Our target is phosphoenolpyruvate--glycerone phosphotransferase from Halobacteroidaceae, with this sequence: MIGIVLVSHSRKLAEGIEELALEMIPRKIPLVSIGGDEDGRIGTDIDEIIEAVKEVYSENGVLIIGDVGSSLMNSKEALDILELDGYENVAVSGAPLVEGAMIAAVEANLGKGLREIKRKVESKRIIEWI

We start from this 63-residue minibinder: SSPLVRIIRFAANYIIEEGNLEAMEHALRFVSDPKLVDAQSPEDRAILKELRIQYRAAIKALS

Predicted complex (target, then binder):
Amino acid sequence: MIGIVLVSHSRKLAEGIEELALEMIPRKIPLVSIGGDEDGRIGTDIDEIIEAVKEVYSENGVLIIGDVGSSLMNSKEALDILELDGYENVAVSGAPLVEGAMIAAVEANLGKGLREIKRKVESKRIIEWI
Amino acid sequence: SSPLVRIIRFAANYIIEEGNLEAMEHALRFVSDPKLVDAQSPEDRAILKELRIQYRAAIKALS
């Protein structure tokens, strides 16, 4: 199964989404949520993103879903470092965090691959929902 | 409805559309759990009841 990393400006939001997603699927998936504090003051550290990806990494890869510009930019910078460290099978998505995480969790549980899941999370239908 | 129940409804629509029997049966058990249901407002409990009906109909259609 792919690993999933949720990167949010709100750690509580990401953790809540994680808990719900894992309860609604029949099998556990590799999923980690990270984010800033409730004050909204700190974006996600690139090193924290790198460690989260390594925690859930496998030959099937990792999808990172970020909610805002800084989360996405830091995630993209993390990819460059991860590639140098030999963690090449990683993708980043800026799809809506809540809906994207639910879709990603369902599809990962069904054994779908990284690129297919990224396409489904970024589908025109989910983007227009927001 | 609450943000939680809105997300549960979104996921239900997605899971039903995917048409996987095991996923639907598991999700039906989740939306039937008294710990979840009893914590909700009357409005949201009615939404969860409607989702259970939808899951059961979709499961029957695949059986």
């Amino acid at each position: 199964m792919i690993g999933i990393v949720l990167v949010s400006h709100s750690r509580k939001l990401a953790e809540g989404i994680e808990e719900l997603a894992l309860e609604m699927i029949p099998r556990k998936i590799p999923l980690v949520s990270i984010g800033g504090d409730e004050d909204g003051r700190i974006g996600t550290d690139i090193d924290e993103i790198i460690e989260a990806v390594k925690e859930v990494y496998s030959e099937n890869g990792v999808l990172i879903i970020g909610d805002v510009g800084s989360s996405l930019m830091n995630s993209k910078e993390a990819l460059d470092i991860l590639e140098l460290d030999g963690y090449e099978n990683v993708a980043v998505s800026g799809a809506p965090l809540v809906e994207g995480a639910m879709i990603a969790a369902v599809e990962a549980n069904l054994g779908k691959g990284l690129r297919e899941i990224k396409r489904k999370v970024e589908s025109k239908r989910i983007i227009e929902w927001i | 409805s609450s943000p939680l129940v809105r997300i549960i409804r979104f996921a239900a629509n997605y899971i039903i559309e995917e048409g996987n029997l095991e996923a639907m049966e598991h999700a039906l058990r989740f939306v039937s759990d008294p710990k979840l249901v009893d914590a909700q407002s009357p409005e949201d409990r009615a939404i969860l009841k409607e989702l259970r009906i939808q899951y059961r109909a979709a499961i029957k259609a695949l059986s």

Nothing here is measured in a laboratory; every structure and every outcome is a computer prediction.

Predicted affinity after F30Y stands below that of the starting design, our reference until a mutant outranks it. Phe30, in the binder's second helix, rests against the target's Leu20, Glu23 and Met24, and tyrosine keeps all those neighbours. Its added hydroxyl may be costly to bury in this largely greasy patch.

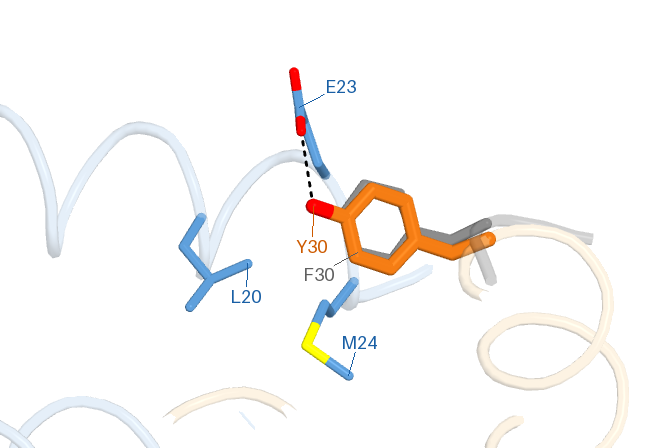
Here is F30Y, with the old side chain in gray, the new one in orange, and target residues Leu20, Glu23 and Met24 in blue. These views use one predicted model apiece and draw its polar contacts as dashes; the discussion ignores those that don't recur across predictions.

The A23W mutant is expected to bind far less avidly than the reference. Ala23, also in the binder's second helix, only grazes the target's Pro26. With tryptophan there is no reliable model of the complex, so we can only suspect that the big ring lacks room.

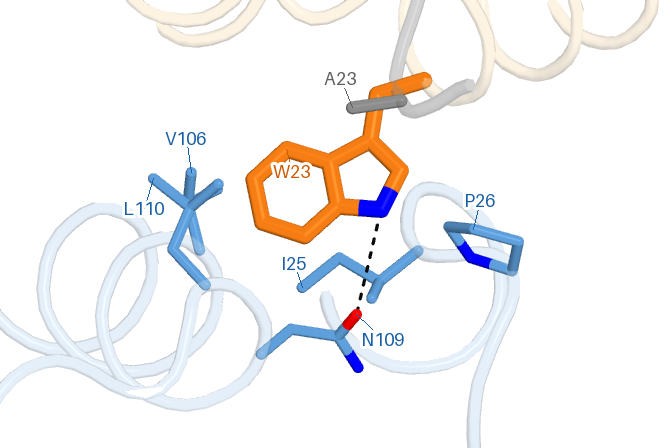
We see A23W with the target's Ile25, Pro26, Val106 and Leu110.

Swapped into the reference, F10Y severely impairs predicted binding. Phe10, in the binder's first helix, lies against the target's Glu99, Met102 and Ile103. The tyrosine mutant cannot be placed with confidence; perhaps the site has no space or partner for a hydroxyl.

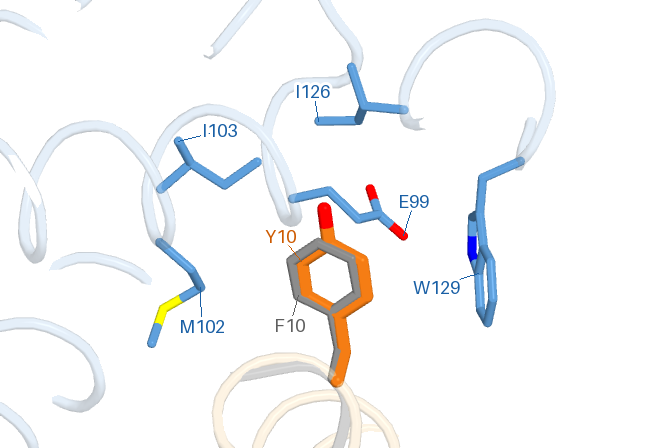
The F10Y mutant is laid onto the reference's pose, among target residues Glu99, Met102, Ile103 and Trp129.

If the binder takes on E22F, its engagement with the target is predicted to suffer badly. Glu22, in its second helix, touches the target's Pro26 and forms a salt bridge with Arg27. Phenylalanine keeps the proline contact but cannot pair with a charge, a likely cause of the drop. Other contacts shift too, with the binder's His26 losing a backbone hydrogen bond to the target's Ile25.

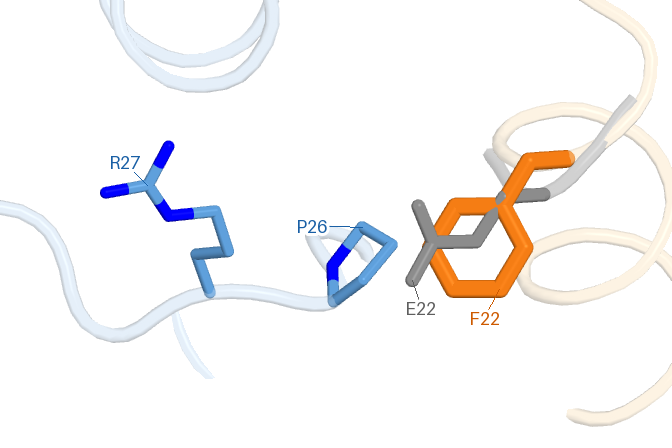
This is E22F beside the target's Pro26 and Arg27.

Computed affinity after H26V falls far below the reference's. The binder's His26 nestles against target residues Met24, Ile25 and Pro26, and hydrogen-bonds to the backbone of Glu23 and Ile25. Valine retains only Pro26, and the first helix sheds some packing as well. This exposed backbone seems to need a polar partner with enough reach.

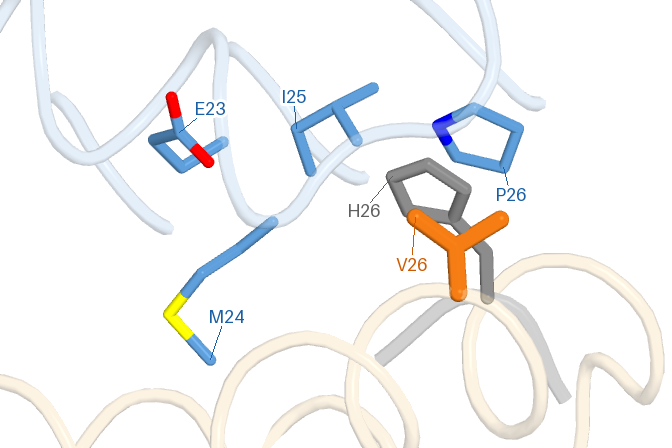
H26V appears with the target stretch from Glu23 to Pro26.

The I7M mutant is predicted to bind about as well as the reference, which we keep. Ile7, in the binder's first helix, meets the target's Leu20, Val98 and Met102. Methionine gives up Met102 while the binder's Ala11 picks it up, so the changes may cancel.

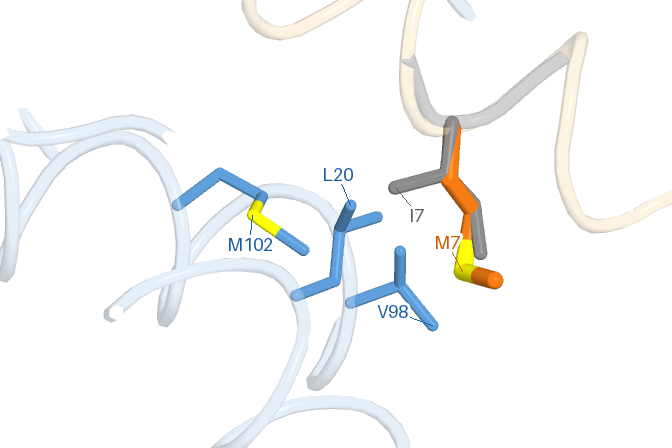
Target residues Leu20, Val98 and Met102 are drawn around I7M.

Introduced into the reference, F10R sharply weakens modelled binding. Where the binder's ring covers the target's Glu99, Met102 and Ile103, arginine yields no trustworthy arrangement. Burying its charge is probably expensive, even with a glutamate nearby.

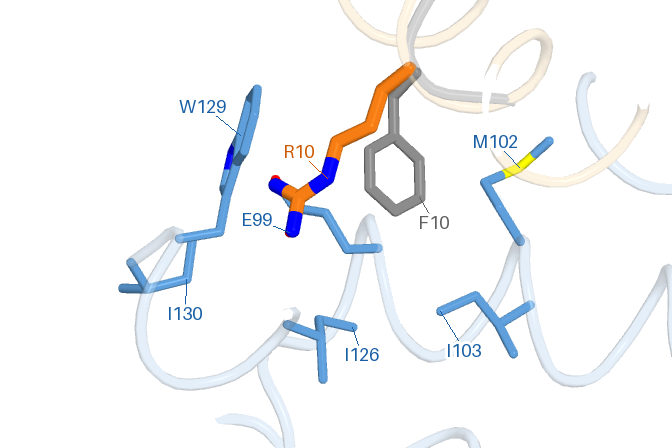
The F10R mutant is overlaid on the reference's pose, near the target's Glu99, Met102, Ile103 and Trp129.

If the binder takes on I7T, its engagement is predicted to be enhanced, and this mutant becomes the reference. Threonine keeps isoleucine's contacts with the target's Leu20, Val98 and Met102, and the binder's Ala11 now reaches Met102 too. I7M also brings in Ala11, with no benefit, so the advantage may lie in a smaller branched side chain that shares Met102 instead of surrendering it.

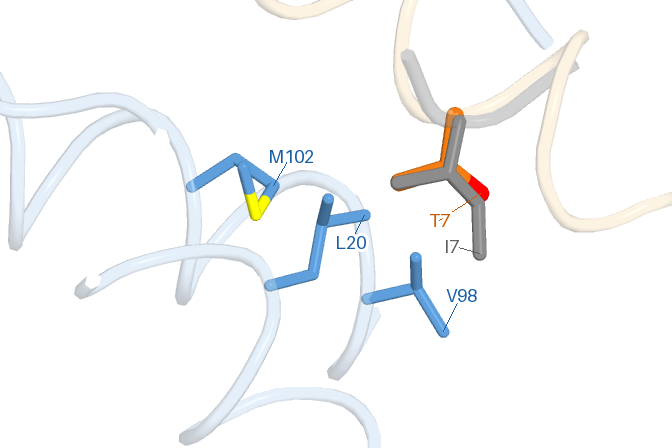
Here I7T faces the target's Leu20, Val98 and Met102.

Predicted affinity after Q54M stands below that of our new reference. This position, in the binder's fourth helix, makes no lasting target contact as either glutamine or methionine. The binder's Ala11 loses the target's Met102, which suggests an indirect effect, though the contacts don't show how.

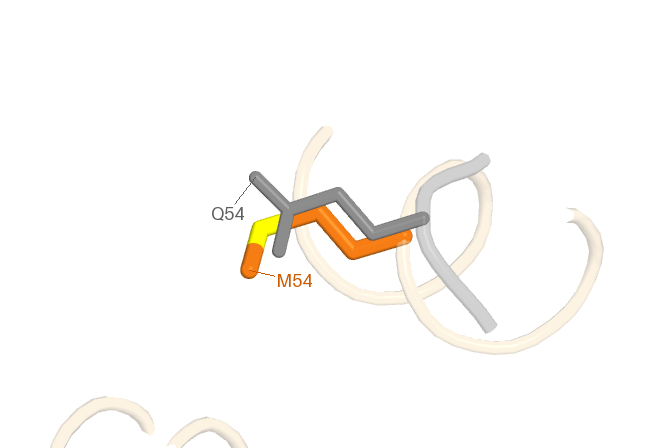
Q54M is shown with no target residue near enough to draw.

The L4W mutant is expected to bind much as the reference does, so leucine stays. Leu4, early in the binder's first helix, leans on the target's Leu20, and tryptophan reaches Gly16 as well. There seems to be room for bulk here, but little reward.

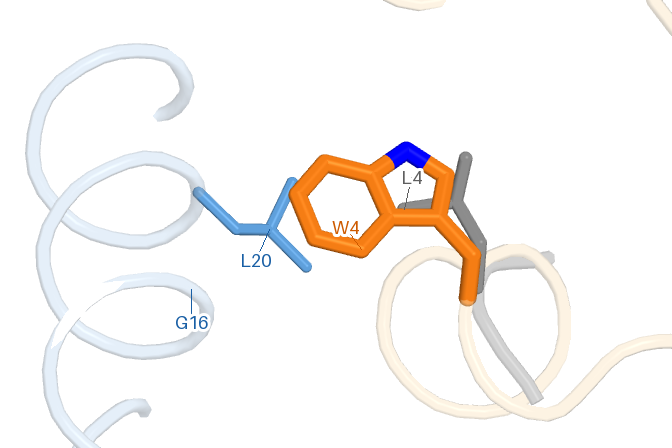
We see L4W next to the target's Gly16 and Leu20.

Swapped into the reference, F10M greatly impairs computed binding. In this reference, the binder's Phe10 contacts the target's Trp129 along with Glu99, Met102 and Ile103. Methionine leaves the complex too uncertain to interpret. Being hydrophobic is apparently not enough, and the flat ring's shape may matter.

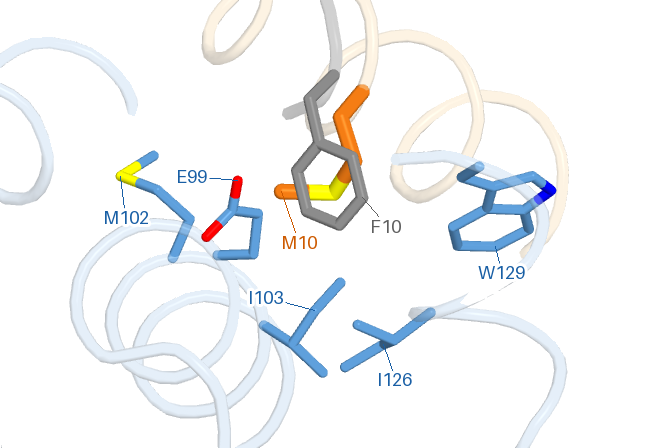
F10M is drawn among target residues Glu99, Met102, Ile103 and Trp129.

If the binder takes on F10E, its engagement is predicted to be impaired, though the drop is smaller than for the other mutations here. Of phenylalanine's target partners, glutamate keeps only Ile103, and it adds a salt bridge to Arg125. The binder shifts, its Thr7 leaving the target's Leu20 and Val98 for Glu99 and Ile103. The new charge pair may partly repay the lost ring.

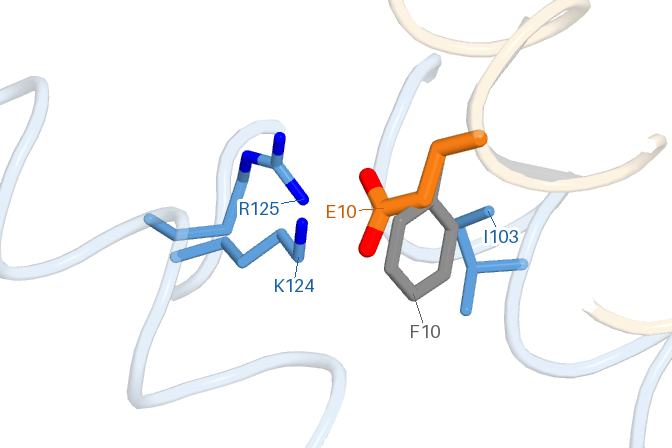
For F10E, the old binder is laid onto the new pose, beside the target's Ile103, Lys124 and Arg125.

Modelled affinity after N13F stands far below the reference's. Asn13, in the binder's first helix, sits against the target's Trp129. You might expect two rings to stack, but phenylalanine finds no stable target contact. The compact, polar asparagine presumably fits where a ring does not.

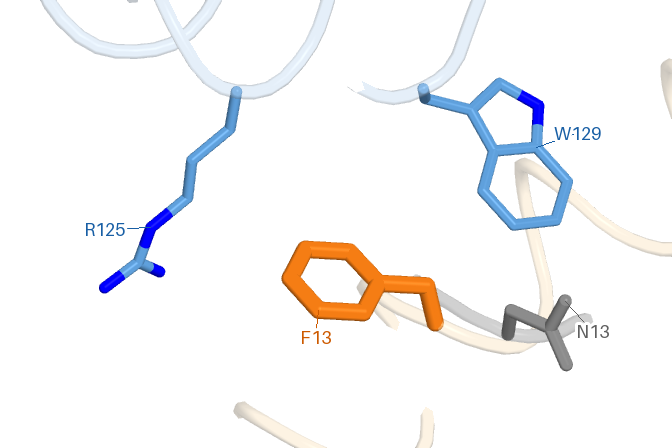
This view shows N13F with the target's Arg125 and Trp129.

The I8M mutant is predicted to bind far less avidly than the reference. Ile8, in the binder's first helix, presses against the target's Leu20 and Met24. Methionine gives no dependable placement; its longer, more flexible chain may fill that space poorly.

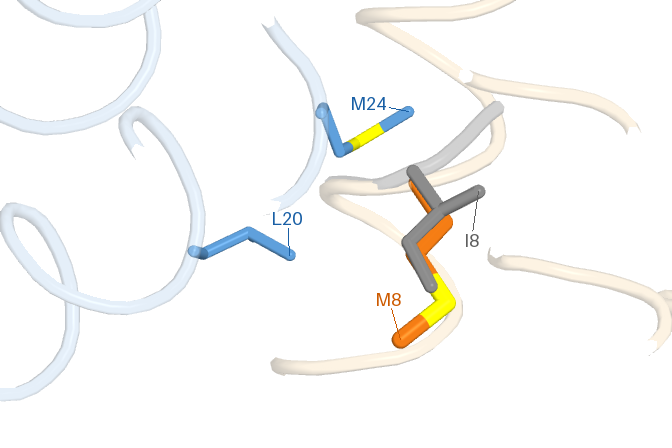
Here is I8M by the target's Leu20 and Met24.

Placed in the reference, I8L drastically weakens predicted binding. Again the complex is uncertain, so we cannot tell what becomes of the contacts with the target's Leu20 and Met24. Leucine matches isoleucine in size but branches farther from the backbone, so both mutants point to a need for isoleucine's particular shape.

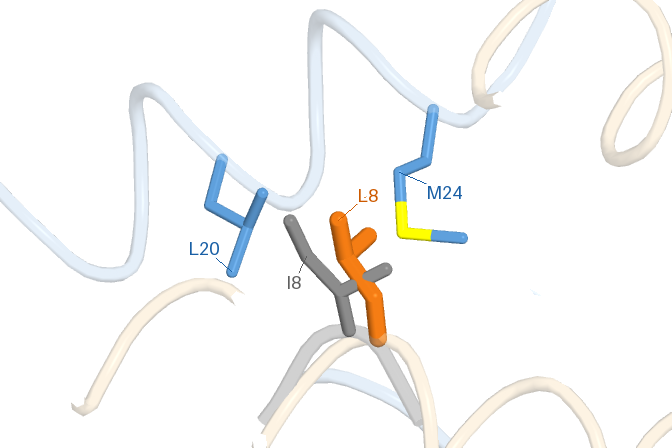
Target residues Leu20 and Met24 accompany I8L.

If the binder takes on I15V, its engagement is expected to be greatly impaired. Valine, one carbon shorter, still touches the target's Val106 from the first helix. However, the binder's Glu18 loses its packing with the target's Leu110 and its salt bridge to Lys112. Isoleucine may help hold that end of the helix in position.

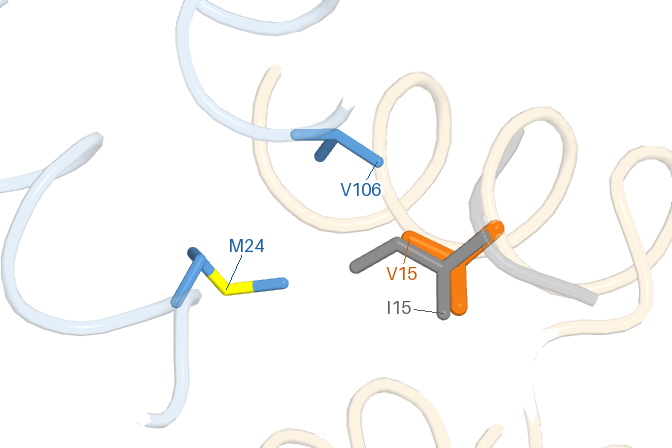
I15V appears with the target's Met24 and Val106.

Predicted affinity after A12S stands above that of the reference, so we carry it forward. Alanine and serine alike, in the binder's first helix, only brush the target's Met24, and the binder's Phe10 loses its contact with the target's Met102. These contacts do not explain the gain.

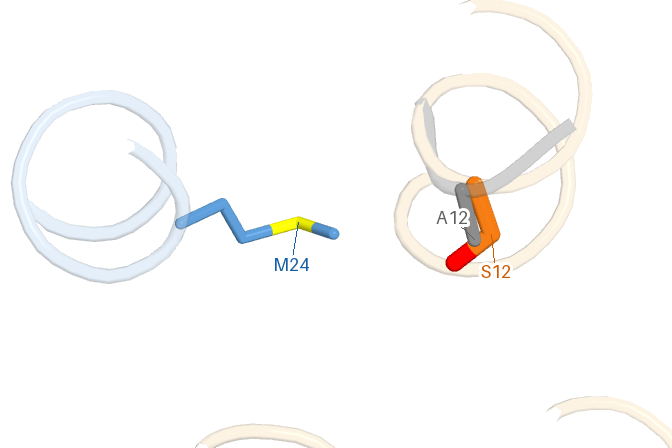
We see A12S near the target's Met24.

The best design of the series combines I7T and A12S, and is predicted to bind far better than the start: SSPLVRTIRFASNYIIEEGNLEAMEHALRFVSDPKLVDAQSPEDRAILKELRIQYRAAIKALS

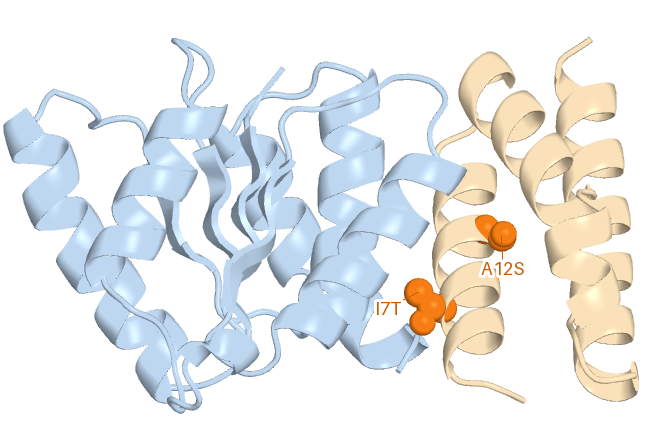
The whole final complex shows the target in pale blue, the binder in pale orange, and the side chains that differ from the start as orange spheres.

So what does this target want? The predictions favor a first helix closely fitted to its hydrophobic surface. That means Ile8 against the target's Leu20 and Met24, Phe10 against its Ile103, Ile126 and Trp129, and Ile15 against its Val106. They prefer modest side chains alongside, namely the binder's Thr7, Ser12 and Asn13, while position 4 tolerates bulk. Polar contacts from the binder's Tyr14, Glu17 and Glu18 also feature, though no mutant tests them directly.

In the second helix, the predictions favor Glu22 paired with the target's Arg27, His26 hydrogen-bonded to the target's backbone, and Phe30 over its Leu20 and Met24. They argue against making those polar partners greasy, adding hydroxyls to Phe10 or Phe30, or putting large rings at binder positions 13 and 23. At positions 8, 10 and 15, even a conservative swap carries a large predicted cost.